# Mutating a nanobody against a MerR regulator

The target was a DNA-binding transcriptional regulator of the MerR family, from Actinomycetes: MDVRVKAEIGRVMKIGELAQRTGVSVRALRYYDEQGLLRPQRTPGGYREFDPRDVVLVARIQTLISAGLNTDLIAEVLHCFSDGGAGETPSPTCAEMVAELSAARDRMLGRIEQLEESCRLLAAIIDAAPQPA

The starting binder was a 122-residue nanobody: QVQLVESGGGLVQAGGSLRLSCAASGSTSLGFIMGWYRQAPGKQRELVAVIDPGGITYYADSVEGRSTISSDNAKNTVYLQLSSLKPEDTAVYYCNAYRVSSGGGSGEYDYWGQGTQVTVSS

In silico complex, binder last:
């Protein structure tokens, strides 16, 4: 396959369109690129070009940030799991990373429980409201 | 190294449905974004749908509401269900596996299948 296959995909977007489609600020997207979490192509004028796969990649990054992970940890996750199937013993930092991911998951589960309780309360209030005719 | 093999293409009448399959061989990981693209004669290859292993999806406007991308991670297979097919959907459909390099390094992995023909007759 020709090295130019990516350029032949056709639909490219600049950082402003990616921001609009993902709901993420241009500043945050530049930061993700600087951290190595995005790898946009550059125009001859130096502008970043993105493709539809970057929409999913940004959504993934946002999900992990919402779970309480910073970009350094997100990058570390990719390192550990990209290399983990090669038969090597995981490093101590990968074991600490798994512990941090477990704690983040447990915090998210706790927040879900709190929201469910809040929803139950709202439902009870609504059910007790005066019934319209 | 990843190899992708598409199947399920063929001739179908307008209004019909098809399910395309993409079997991946080699090392695929949670880091790969899988997708379907299509190319009609004389046109540029365009997105149809993409999915990550966690289930995040994105669809092109032209197939929204008429397509479903899904994955079976145990079989290393990604599916594209197309319904309400139109003659405009006639194209070669390509599977793609894409990943940004891990760790402190930079780079990307971008693998494509050879394509499967879908022809929609009026």
């Amino acid at each position: 396959m020709d090295v130019r296959v990516k350029a032949e995909i056709g639909r490219v977007m600049k950082i402003g369109e990616l921001a609009q489609r993902t709901g993420v600020s241009v500043r945050a997207l530049r930061y993700y690129d600087e951290q190595g979490l995005l790898r946009p192509q550059r125009t001859p004028g130096g502008y970043r070009e993105f493709d539809p796969r970057d929409v999913v990649l940004v959504a993934r990054i946002q999900t992990l940030i919402s779970a309480g992970l910073n970009t350094d940890l997100i990058a570390e996750v990719l390192h550990c799991f990209s290399d983990g199937g090669a038969g090597e013993t995981p490093s101590p930092t990968c074991a600490e990373m798994v512990a941090e991911l477990s704690a983040a998951r447990d915090r998210m589960l706790g927040r879900i429980e709190q929201l469910e309780e809040s929803c139950r309360l709202l439902a009870a209030i609504i059910d007790a409201a005066p019934q319209p005719a | 190294q990843v190899q992708l093999v598409e199947s399920g293409g063929g001739l179908v009448q307008a209004g019909g449905s098809l399910r395309l399959s993409c079997a991946a061989s080699g090392s695929t990981s949670l880091g790969f974004i899988m997708g379907w693209y299509r190319q009609a004669p004389g046109k540029q290859r365009e997105l149809v749908a993409v999915i990550d292993p966690g289930g995040i999806t994105y669809y092109a406007d032209s197939v929204e509401g008429r397509s479903t991308i899904s994955s079976d991670n145990a079989k290393n297979t990604v599916y594209l269900q197309l319904s309400s097919l139109k003659p405009e959907d006639t194209a070669v459909y390509y599977c793609n596996a894409y990943r940004v390099s891990s760790g402190g390094g930079s780079g990307e992995y971008d693998y494509w299948g050879q394509g499967t023909q879908v022809t929609v007759s009026s």

Residues are numbered sequentially along each chain, without an antibody numbering scheme. Every structure and effect on binding described here is a computed estimate, and none was measured.

The site was largely helical. At its center, target V55, V56, L57 and A59 offered a nonpolar surface between R53 and R60. The binder covered it with I33 from CDR1 and V50, I56 and Y58 from CDR2, while its D110 and D52 formed salt bridges with target R53 and R60, respectively. CDR3 reached toward target K6, R39 and L78.

## Round 1: S102A

S102A was predicted to make the nanobody bind no differently. In CDR3, the serine had rested against target L78, whereas alanine only grazed A75, L78 and H79. The salt bridge from binder E108 to target K6 also disappeared. The serine hydroxyl apparently contributed little, and the starting design was retained.

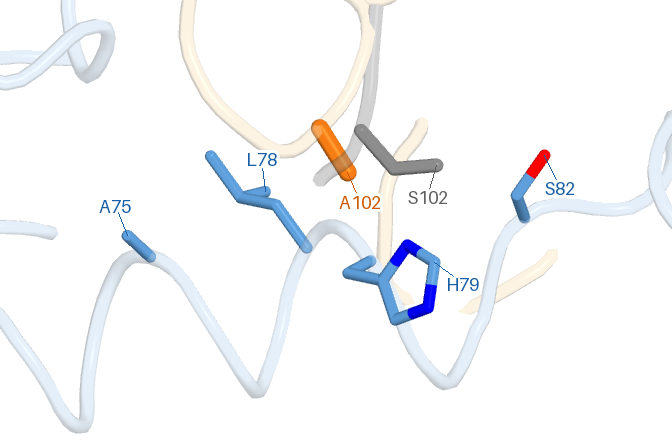
S102A beside target A75, L78, H79 and S82, with the old side chain in gray, the new one in orange and target residues in blue. Throughout, dashed lines are the polar contacts of just the one model drawn; the text counts only contacts that most of the models share.

## Round 2: I33L

The predicted effect of I33L on target engagement was an improvement. Both side chains at this CDR1 position lay against target V56 and L57. Elsewhere, binder Y37 gained a hydrogen bond to target D51, and the backbones of binder R45 and target E8 formed another.

Leucine is as large as isoleucine but branches farther from the backbone, which may have let the binder settle more comfortably on the same patch. This became the best design so far.

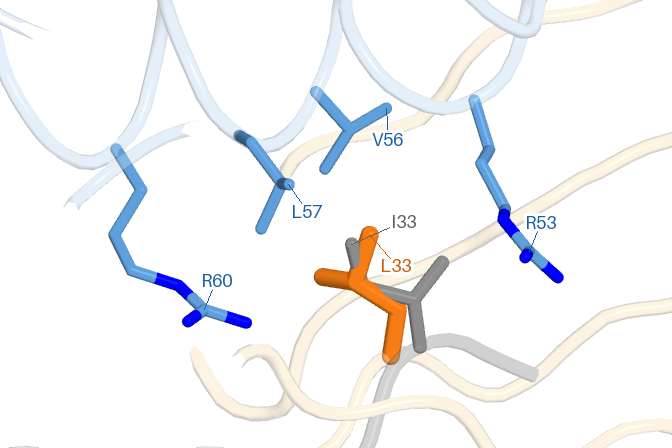
I33L with target R53, V56, L57 and R60.

## Round 3: L30F, Y98L and G103R

Introduced into the best design so far, L30F, Y98L and G103R produced a predicted gain in binding. In CDR1, L30 had only brushed target R60 and F81, but F30 packed against F81 and hydrogen-bonded to R60 through its backbone. In CDR3, L98 kept the tyrosine's contact with target R53, while R103 lost the glycine's backbone hydrogen bond to target R39.

The pose shifted, bringing binder V100 onto target L57. The hydrogen bonds gained in round 2 vanished, as did the contact between binder Q44 and target G10. Aromatic packing at position 30 was a plausible benefit, but no mutation was tested alone. All three were carried forward.

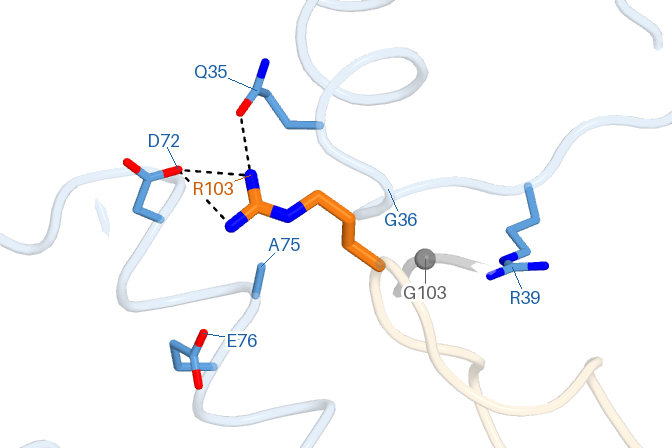
G103R near target R39, D72, A75 and E76.

## Round 4: L33E

In the model, L33E seemed to hurt binding badly. The leucine had been nestled against target R53, V56 and L57, and with glutamate the binder could not be placed reliably. Although arginines were nearby, burying a carboxylate against valine and leucine probably cost more in lost hydration than any charge attraction could repay. L33 stayed.

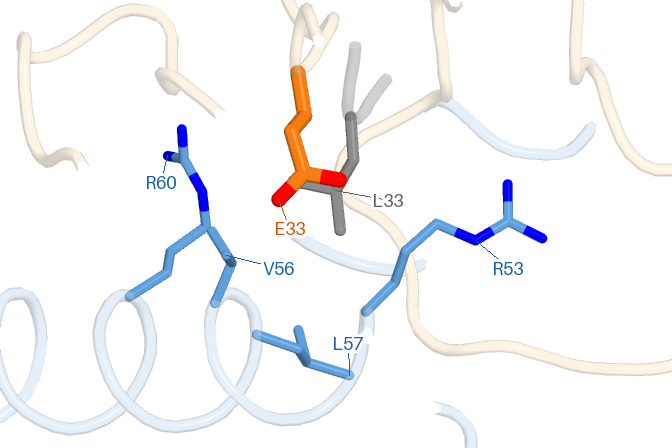
L33E among target R53, V56, L57 and R60.

## Round 5: Y58H

Introducing Y58H was predicted to lower binding sharply. The CDR2 tyrosine had covered target P52 and V55, and the variant yielded no trustworthy binding arrangement. Histidine is also aromatic, but its smaller, more polar ring may have covered this nonpolar surface poorly. The mutation was dropped.

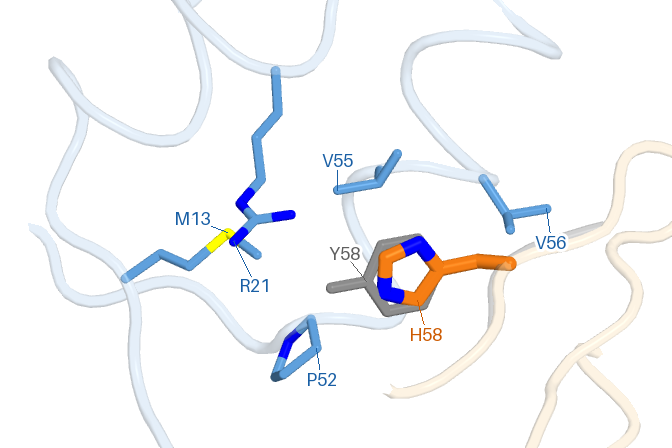
Y58H laid onto the earlier design's pose, near target R21, P52 and V55.

## Round 6: D52E and S102R

With D52E and S102R, the binder was expected to bind much less tightly. D52 had formed a salt bridge with target R60, while S102 now only skimmed target R39. The variant's position on the target was too uncertain to read new contacts.

Glutamate keeps the charge but adds length, which could have spoiled the salt bridge. Arginine could equally have been repelled by target R39. Neither mutation was kept.

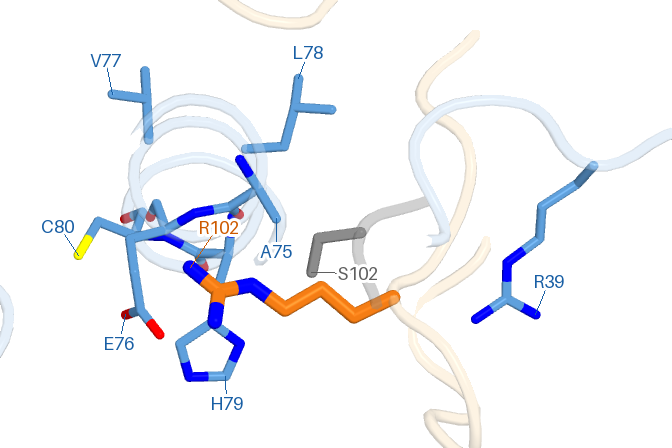
S102R laid onto the earlier design's pose, near target R39, E76, L78 and H79.

## Round 7: L33P, G105A and Y111F

L33P, G105A and Y111F together made predicted binding far worse. The model found no dependable pose. Of the original residues, only L33 had steadily touched the target. Proline would shorten its reach and constrain the backbone, making it the likeliest cause, though the two CDR3 mutations could have altered their loop. All were discarded.

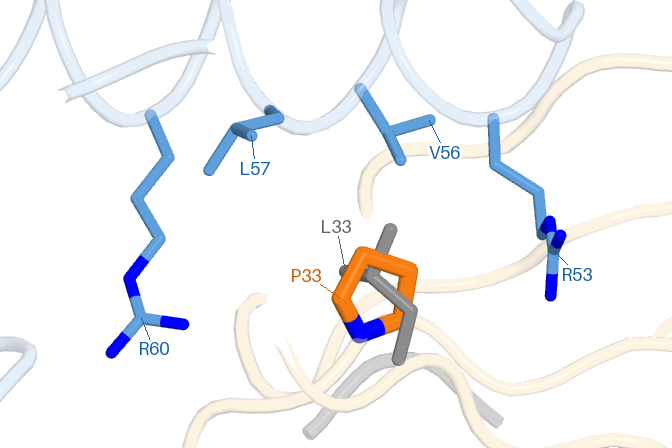
L33P with target R53, V56, L57 and R60.

## Round 8: G31L and R103L

The computed effect of G31L and R103L was greatly reduced engagement. Binder G31 and R103 had made only glancing contact with target F81 and R39, respectively, so the old contacts did not explain why the variant lacked a credible pose. Replacing glycine can strain a loop, but that remained a guess. The round 3 design stood.

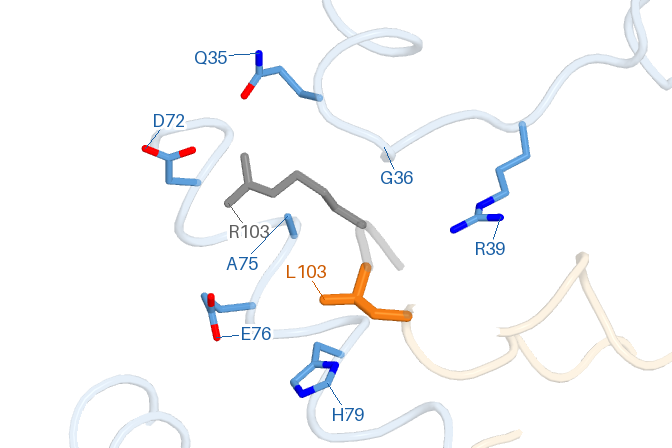
R103L laid onto the earlier design's pose, near target R39, D72, A75 and E76.

## Round 9: Y58D

Placed in the best design so far, Y58D produced a predicted loss in binding. Tyrosine's packing against target P52 and V55 gave way to faint contact with V55 and V56. The pose shifted: binder F32 met target S82, binder S101 met target L78, and the backbone of binder R99 hydrogen-bonded to target R39.

These additions apparently could not compensate. As with histidine, a smaller and more polar residue seemed ill suited here, and Y58 remained.

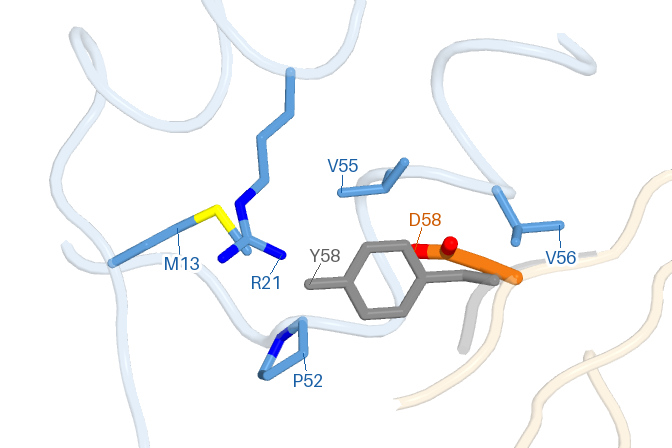
Y58D beside target P52, V55 and V56.

## Round 10: I56L, Y58R and L98D

The combination of I56L, Y58R and L98D seemed very damaging to modelled binding. No convincing complex emerged. Binder I56 had lain across target V56, A59 and R60, Y58 against target P52 and V55, and L98 against target R53. Reshaping one packing residue while putting charges at the other two may have disrupted the central interface, but their shares could not be separated. The set was rejected.

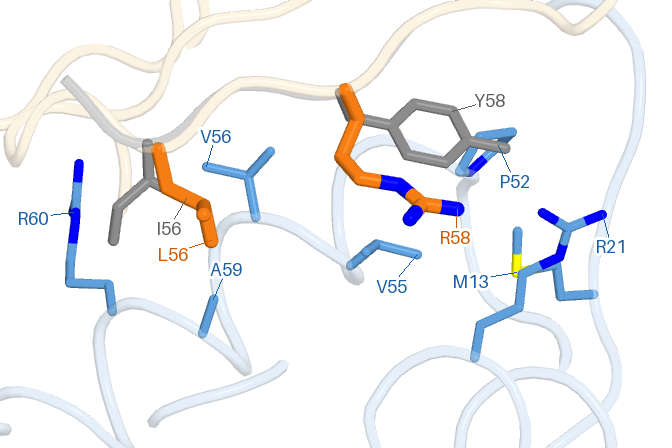
Y58R and I56L laid onto the earlier design's pose, near target P52, V55, V56, A59 and R60.

## Round 11: L33I, L98Y and Y109D

Introducing L33I, L98Y and Y109D lowered predicted binding. The first two restored starting residues. I33 kept target V56 and L57 but exchanged R53 for R60, and Y98 still lay against target R53. D109 lost the tyrosine's light touch on target K6.

As the pose shifted, binder Y37 and V50 let go of target R53, and binder V100 moved from target L57 to R39. A backbone hydrogen bond from binder G31 to target R60 appeared, along with a salt bridge from binder R103 to target E76. The looser hold on R53 may have outweighed these gains. None of the mutations was retained.

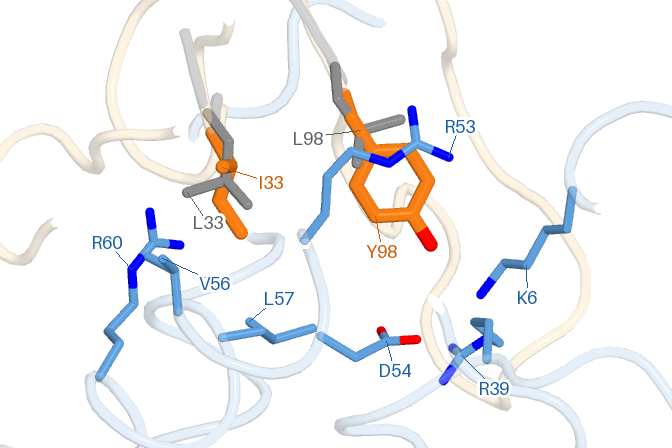
L33I and L98Y around target R53, V56, L57 and R60.

## Round 12: T57S and E108Y

With T57S and E108Y, the binder was expected to bind more tightly. Position 57 in CDR2 only brushed target V56, before and after. In CDR3, E108 had formed a salt bridge with target K6. Y108 instead packed among target K6, R39, D51, D54 and L57, hydrogen-bonding to D54 and the R39 backbone. Binder Y37 and L47 also gained packing against target R53, and binder D61 paired with target R21.

Tyrosine offers a broad ring with a polar tip, which likely suited this mixed pocket better than a carboxylate close to target D51 and D54. The contacts pointed to E108Y, although it was never tested alone. Both mutations were carried forward.

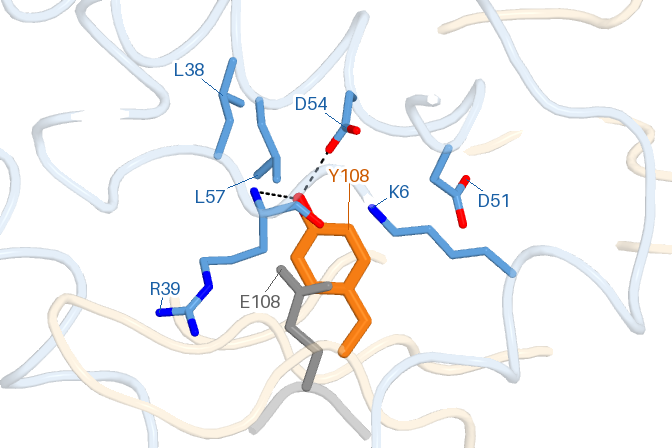
E108Y among target K6, R39, D51, D54 and L57.

## Round 13: S102A

In this new background, S102A made the nanobody bind about equally well in the prediction. Serine now touched and hydrogen-bonded to target H79, while alanine leaned on target A75 and L78. The backbones of binder S101 and R103 gained hydrogen bonds to target R39 and G36, respectively. The loop seemed to trade one set of contacts for a comparable one, and S102 was kept.

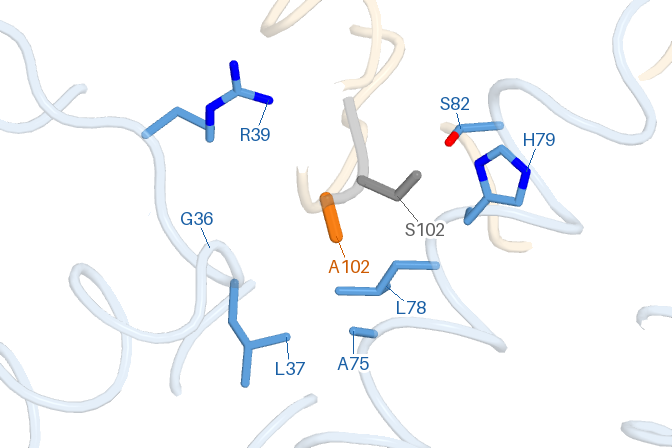
S102A near target G36, R39, A75, L78 and H79.

## Round 14: D52M, Y58F and S106I

Predicted engagement after D52M, Y58F and S106I was greatly reduced. The binder adopted a different pose. M52 lay against target A59 and R60 but could not form aspartate's salt bridge to R60. F58 lacked the hydroxyl that had by now bonded to target R21, and it moved from R21 and V55 to Q62 and T63. Position 106 went from skimming target R39 to a backbone hydrogen bond with target R53.

Removing both polar anchors from CDR2 may have let the binder drift, though S106I could also have contributed. The set was dropped.

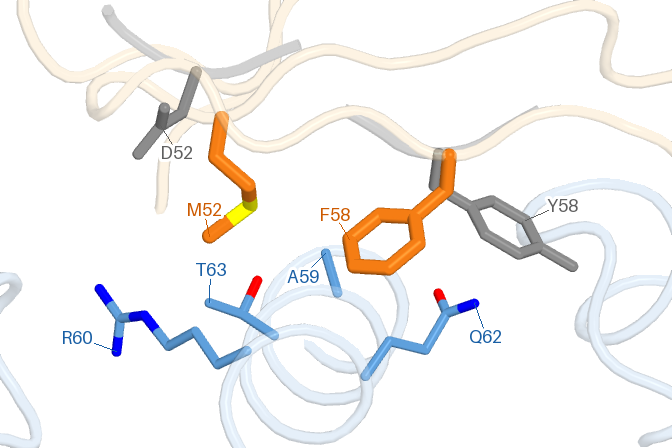
Y58F and D52M, with the old binder laid onto the new pose, near target A59, R60, Q62 and T63.

## Round 15: F30I, S57G and S101T

Introduced together, F30I, S57G and S101T produced a large predicted loss in binding. I30 kept neither the packing on target F81 nor the backbone hydrogen bond to target R60. Fleeting contacts at binder position 57 moved from target V56 to R4 and V5, and those at 101 from target R39 and S82 to H79.

In the shifted pose, binder F32 reached target L57, R60 and L78, but binder Y37 and L47 lost target R53. Removing the ring at position 30 was a plausible but unproven cause. These mutations were discarded.

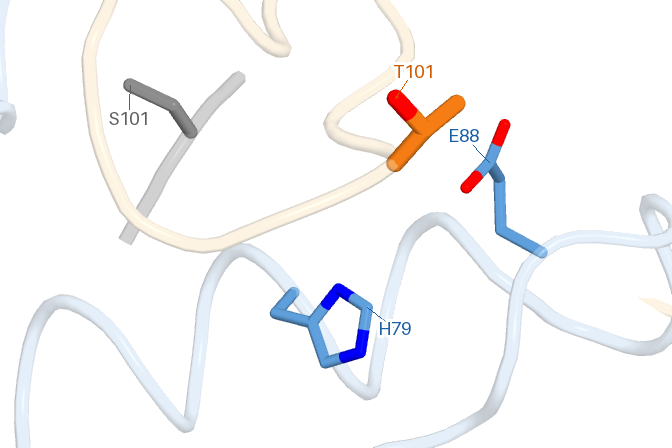
S101T, with the old binder laid onto the new pose, near target H79 and E88.

## The final design

The best design overall came from round 12 and carried L30F, I33L, T57S, Y98L, G103R and E108Y: QVQLVESGGGLVQAGGSLRLSCAASGSTSFGFLMGWYRQAPGKQRELVAVIDPGGISYYADSVEGRSTISSDNAKNTVYLQLSSLKPEDTAVYYCNALRVSSRGGSGYYDYWGQGTQVTVSS

It was predicted to bind far better than the starting nanobody, with moderate confidence in the modelled interface.

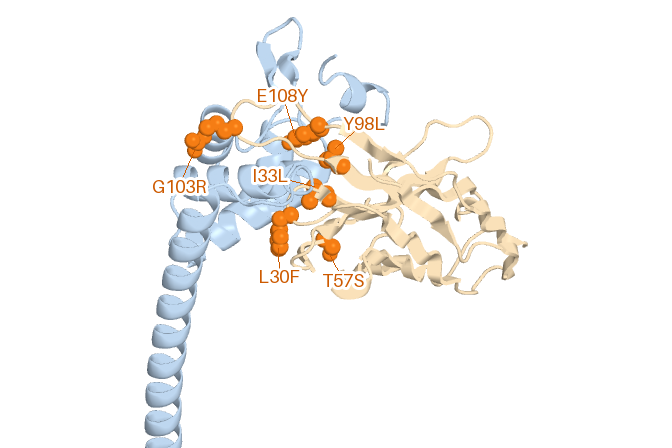
The final complex, with the target in pale blue, the binder in pale orange and side chains that differ from the start as orange spheres.

## What the predictions favored for this target

The predictions favored nonpolar cover for target V56 and L57, supplied by binder L33, I56 and V100. Single mutations gave the clearest evidence, supporting leucine at 33 and tyrosine at 58, beside target V55 and R21. Evidence from combined mutations also supported phenylalanine at 30, against target F81, and tyrosine at 108, in the pocket by target R39 and D54.

Around this core, the preferred design paired binder D52, D61 and D110 with target R60, R21 and R53, respectively. Binder Y37, L47, V50, N96 and L98 further enclosed R53. At the edge, binder R99 and R103 met target D83 and D72, and position 102 accepted either serine or alanine.

The models argued against a negative charge at 33 and smaller polar residues at 58. Less directly, they disfavored proline at 33, replacing D52, and trading the hold on target R53 for new contacts elsewhere.